Interviewer: What is the target?

Designer: It is a RelE/ParE family toxin from a type II toxin-antitoxin system in an unclassified Erythrobacter, possibly just one domain of the protein. The site is mainly helical, with a little strand alongside.

Interviewer: Here is the target sequence: MRLVVRPSVRRDLALIWTDTANRWGIDQADAYVAAINARFGGIADFPSSYPEYRSKRAAFRKAASGEHLIFYVVTADRVEVVRVLHNRMDVDEMLG

And the starting design, an 85-residue minibinder: SIAVLEAQIEENKKELEELLKKYGDDPAVQKHKRQYEKEMQEAKDAAEEADESEDNIKAYLIRVLVLTFRLILMIEQVIAAKAAQ

How do they meet?

Designer: Mostly through the binder's third helix, which lies against the target's Trp17, Val33, Ala34 and their neighbours, with salt bridges to target Asp30 and Asp45. The first helix reaches target Leu3 and Arg10. Every structure and every effect on binding here is computed by a model, not measured. Each variant is compared with the incumbent, the best design so far.

Interviewer: What does the binder mutation I62L do, in the third helix?

Designer: It gives a better predicted binder and becomes the incumbent. Isoleucine rests on target Ala34 and Ala38, whereas leucine rests on Asn37 and Ala38. Branching farther from the backbone may suit this surface, and leucine generally favors helices. Binder Asn12 also gains a hydrogen bond to target Arg10.

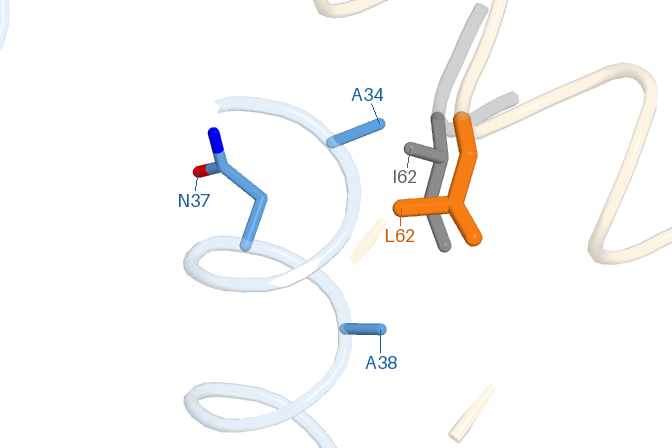
I62L beside target Ala34, Asn37 and Ala38, with the old side chain gray, the new one orange and target residues blue. Dashes in these pictures mark polar contacts in a single prediction; the description keeps to bonds found in a majority of the models.

Interviewer: And N12D, in the first helix?

Designer: Predicted affinity decreases sharply. The hydrogen bond to target Arg10 becomes a salt bridge, and binder Leu62 adds contact with target Ala34. Both look favorable, so the contacts don't explain the loss. Asn12 stays.

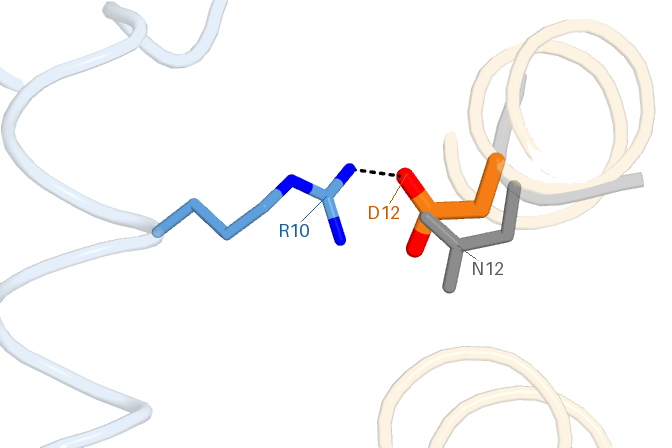
N12D with target Arg10.

Interviewer: What about S1R, in the loop at the binder's N-terminus?

Designer: That variant is predicted to bind worse, so serine remains. Ser1 hydrogen-bonds to target Asp45 through its backbone, while arginine lies against Asp45 and forms a salt bridge. An exposed charge pair may not repay the cost of ordering a long side chain.

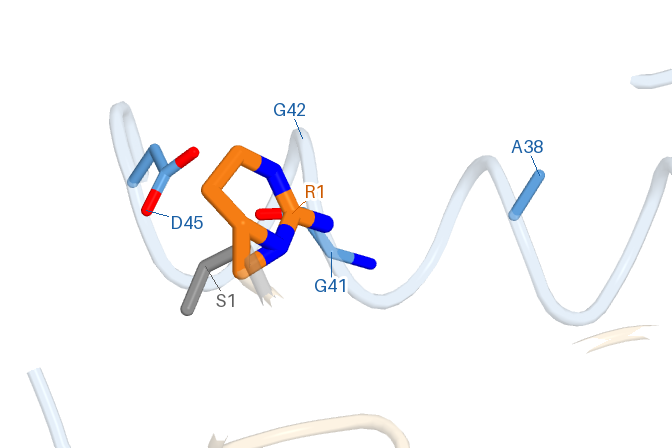
S1R near target Ala38, Gly41, Gly42 and Asp45.

Interviewer: How does V66I fare, in the third helix?

Designer: Predicted affinity is essentially unchanged, and valine is kept. It contacts target Asp30, Val33 and Ala34; isoleucine retains Asp30 and Val33 but gives up Ala34. The extra carbon seems tolerated without adding anything.

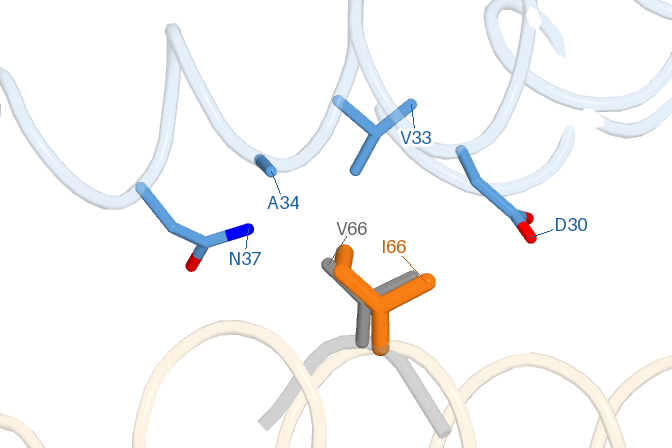
V66I among target Asp30, Val33, Ala34 and Asn37.

Interviewer: Farther along that helix, what about L73F?

Designer: It is far less likely to bind, by the model. Leu73 nestles against target Ala14 and Trp17, but with phenylalanine the model cannot place the binder reliably. A rigid ring may not fit where leucine does, even beside an aromatic partner.

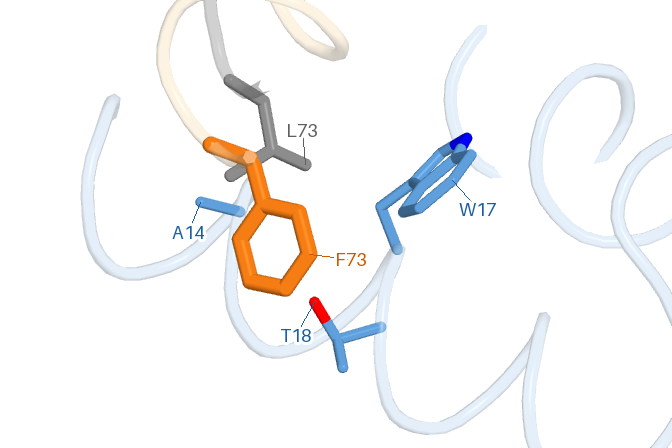
L73F beside target Ala14, Trp17 and Thr18.

Interviewer: What happens with R63K, on the same helix?

Designer: The variant is predicted to bind about as well, and the incumbent stands. Arg63 forms a salt bridge with target Asp30, which lysine only grazes. That bridge appears dispensable, perhaps because binder Arg70 also pairs with Asp30.

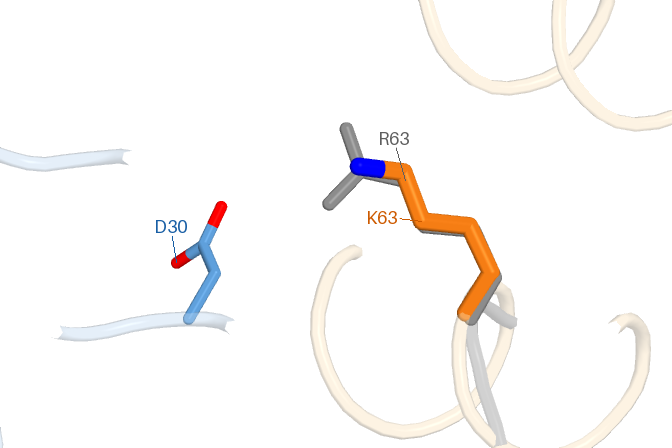
R63K with target Asp30.

Interviewer: Back at position 62, what does L62W do?

Designer: It is predicted to destabilize the complex severely. Leucine lies against target Asn37 and Ala38, whereas tryptophan yields no dependable binding arrangement. Since isoleucine and leucine both fit, the indole is probably too bulky for helices this close together.

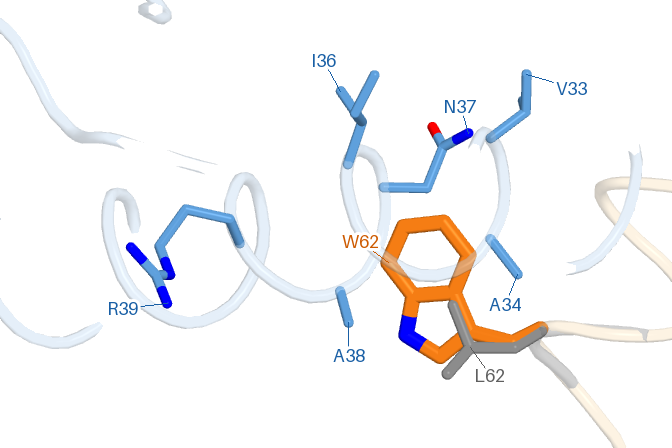
L62W superimposed on the incumbent's pose, with target Ala34, Asn37, Ala38 and neighbours.

Interviewer: And L73M?

Designer: This is a poorer predicted binder. Methionine still touches target Ala14 and Trp17, as leucine does, but binder Asn12 loses its hydrogen bond to target Arg10, and binder Phe69 loses contact with Ala14. Together with phenylalanine, this suggests that leucine's shape matters as well as its hydrophobicity.

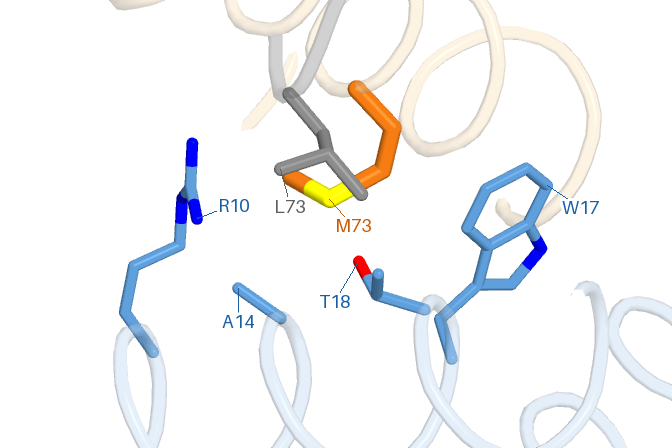
L73M near target Arg10, Ala14, Trp17 and Thr18.

Interviewer: What about E11M, in the first helix?

Designer: Predicted affinity hardly moves, so glutamate stays. Glu11 only brushes target Arg10, and methionine makes no lasting contact with the target. The position seems too peripheral for its charge to count for much.

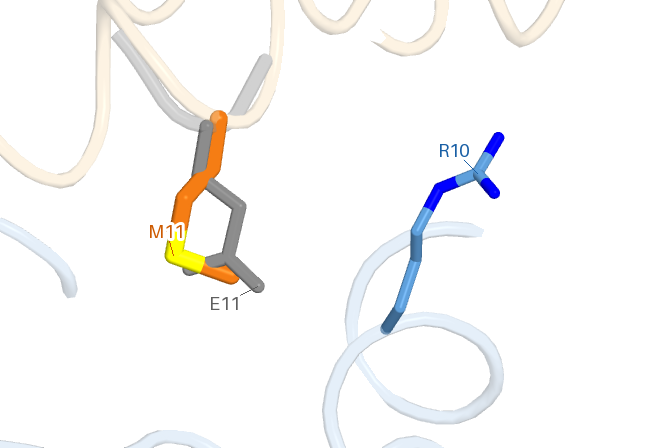
E11M with target Arg10.

Interviewer: How does F69Y turn out, in the third helix?

Designer: The variant is predicted to bind much worse. Phe69 sits among target Leu13, Ala14, Trp17 and Val33, and with tyrosine the binder's placement becomes uncertain. The added hydroxyl probably lacks room or a hydrogen-bond partner in that nonpolar patch.

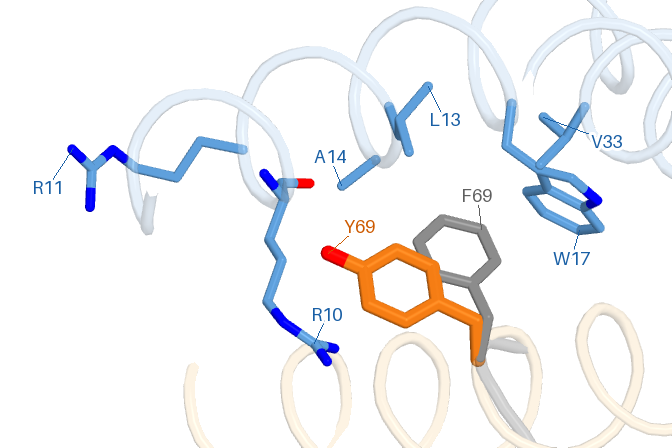
F69Y superimposed on the incumbent's pose, with target Leu13, Ala14, Trp17, Val33 and neighbours.

Interviewer: And F69L, at the same position?

Designer: Here too, predicted affinity decreases steeply. The ring's contacts with that patch give way to a complex the model cannot settle on. Leucine is nonpolar but smaller and not flat, so it may leave the space underfilled. Phe69 stays, apparently matching in both size and polarity.

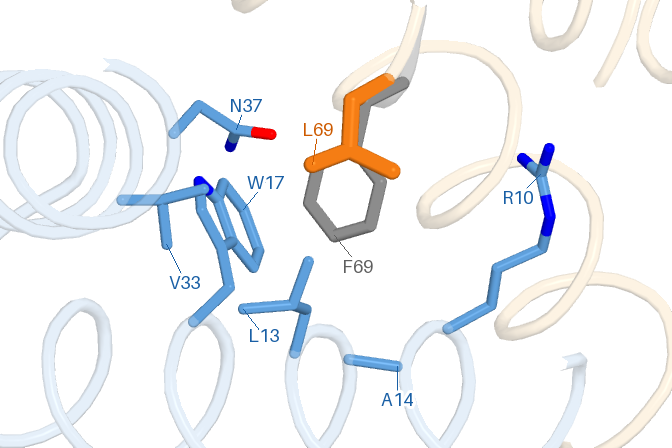
F69L among target Arg10, Leu13, Ala14, Trp17, Val33 and Asn37.

Interviewer: One helical turn earlier, what does L65R do?

Designer: It makes a much poorer predicted binder. Leu65 leans on target Asn37, while the arginine variant has no trustworthy docked structure. Although asparagine is polar, a long, charged side chain may be hard to accommodate next to the nonpolar core.

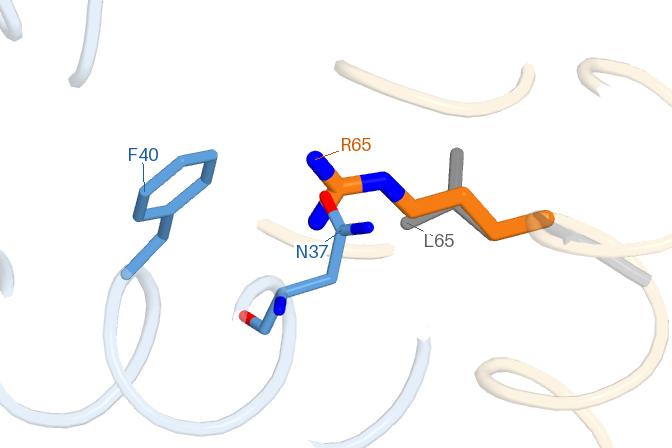
L65R superimposed on the incumbent's pose, with target Asn37 and Phe40.

Interviewer: What about L65I?

Designer: By the model, it is about as likely to bind as the incumbent, which keeps leucine. Both side chains contact target Asn37. Set against arginine, this suggests that the position needs a medium-sized hydrophobic residue, with some freedom in branching.

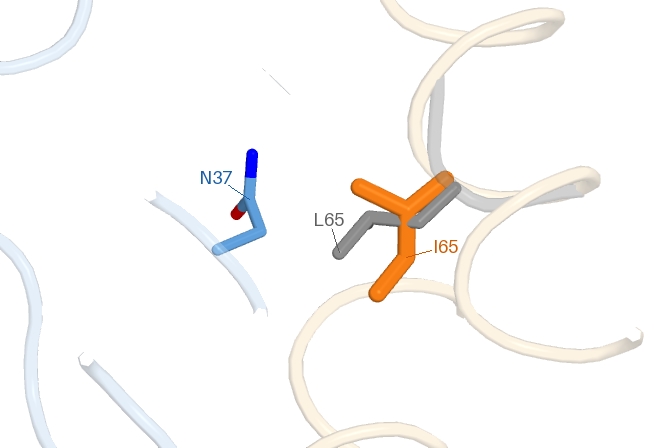
L65I with target Asn37.

Interviewer: And T68I, also in the third helix?

Designer: That mutation is predicted to destabilize the complex greatly. Thr68 has no persistent contact with the target, yet isoleucine leaves the binding arrangement unresolved. The contacts offer no explanation, though the binder's own packing might be disturbed. Threonine stays.

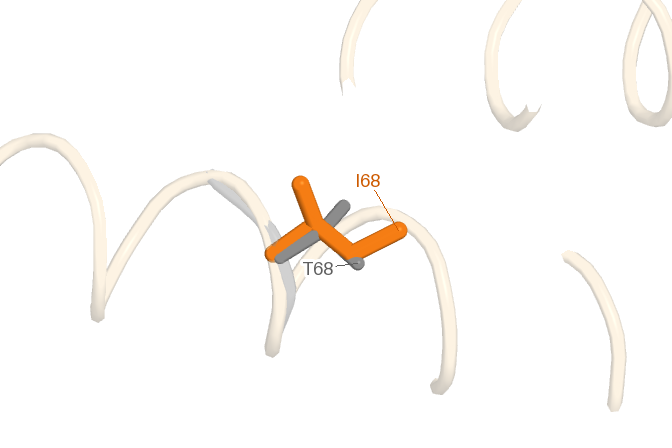
T68I superimposed on the incumbent's pose, with no target residue close enough to draw.

Interviewer: What does L73K do?

Designer: The variant is far less likely to bind, by the model. Leucine covers target Ala14 and Trp17, but with lysine no credible complex emerges. Taking a charge out of water to meet that surface is probably costly. Leucine remains, ahead of aromatic, flexible and charged replacements alike.

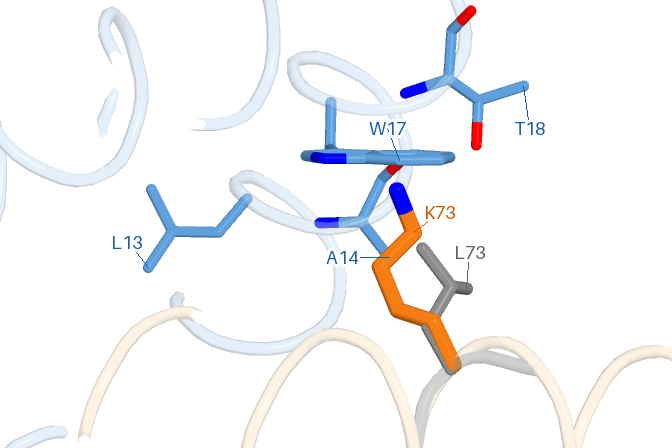
L73K superimposed on the incumbent's pose, with target Leu13, Ala14, Trp17 and Thr18.

Interviewer: How about E18K, in the first helix?

Designer: Predicted affinity increases, and this becomes the incumbent, with Leu62 carried along. Neither glutamate nor lysine keeps steady contact with the target, and binder Glu15 actually loses its salt bridge to target Arg10. The contacts don't account for the gain; the charge reversal may act within the binder.

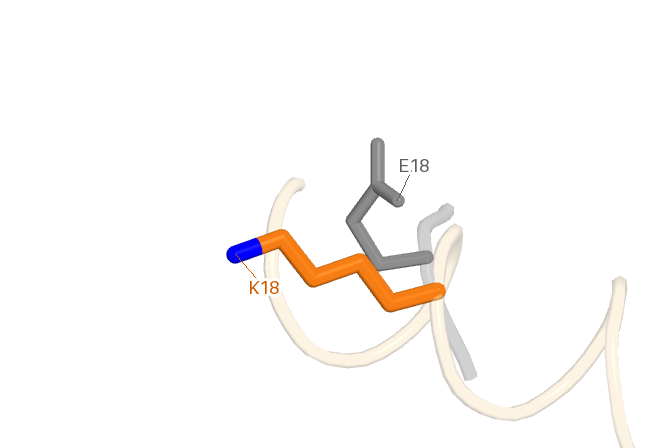
E18K, with no target residue close enough to draw.

Interviewer: Near the start of that helix, what about L5Y?

Designer: It is predicted to stabilize the complex, and joins Leu62 and Lys18 in the new incumbent. Leucine scarcely reaches target Asn37. Tyrosine lies across target Ala38 and Gly41 and hydrogen-bonds to the Ala38 backbone. Such small residues leave the backbone accessible, which plausibly suits a flat ring with a hydrogen-bond donor.

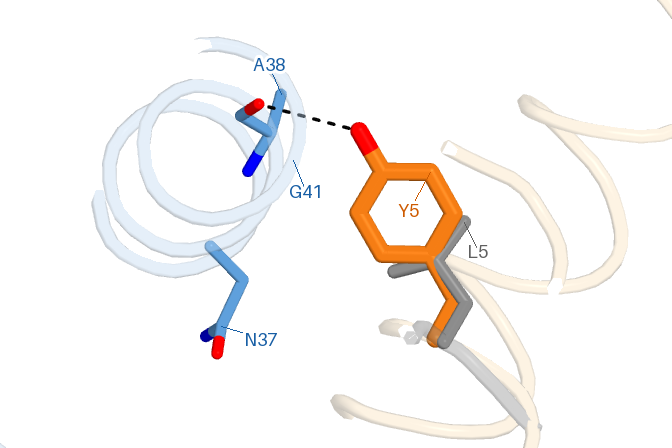
L5Y beside target Asn37, Ala38 and Gly41.

Interviewer: And Y5W?

Designer: It is predicted to bind about equally well, so tyrosine is retained. Tryptophan covers the same Ala38 and Gly41 on the target, while the backbone hydrogen bond shifts from Ala38 to Asn37. Either ring seems able to do the job.

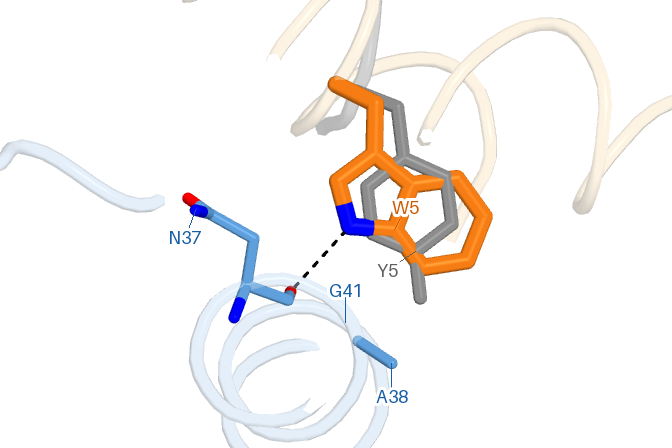
Y5W beside target Asn37, Ala38 and Gly41.

Interviewer: Which design comes out best overall?

Designer: The one combining I62L, E18K and L5Y. It is a far better predicted binder than the starting design, and the model is confident of its interface.

Its sequence is: SIAVYEAQIEENKKELEKLLKKYGDDPAVQKHKRQYEKEMQEAKDAAEEADESEDNIKAYLLRVLVLTFRLILMIEQVIAAKAAQ

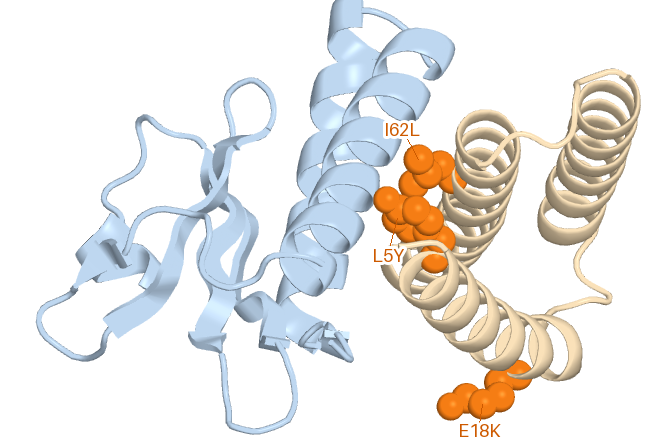
The whole final complex, with the target pale blue, the binder pale orange and the side chains changed by L5Y, E18K and I62L as orange spheres.

Interviewer: So what does this target want from a binder?

Designer: The predictions favor a closely fitted nonpolar face on the third helix: Phe69 against target Leu13, Ala14, Trp17 and Val33, Leu73 against Ala14 and Trp17, and Leu62 against Asn37 and Ala38. Position 65 accepts leucine or isoleucine, and 66 valine or isoleucine. Binder Met74 and Arg70 also cover target Trp17, and Arg70 pairs with Asp30, though neither is varied here. Position 63 takes arginine or lysine.

Toward the binder's N-terminus, they favor tyrosine or tryptophan at 5, covering target Ala38 and Gly41 and hydrogen-bonding to the backbone. Beside it, binder Ser1 hydrogen-bonds to target Gly41 and Asp45, and Val4 touches target Leu3 and Gly41. Lysine at 18 and threonine at 68 are preferred without steady target contact.

They disfavor a bulky ring at 62 or 73, methionine at 73, positive charge at 65 or 73, and either a hydroxyl or a smaller side chain at 69. Nor is a new salt bridge a dependable gain: those from binder positions 1 and 12 both come with weaker predicted binding.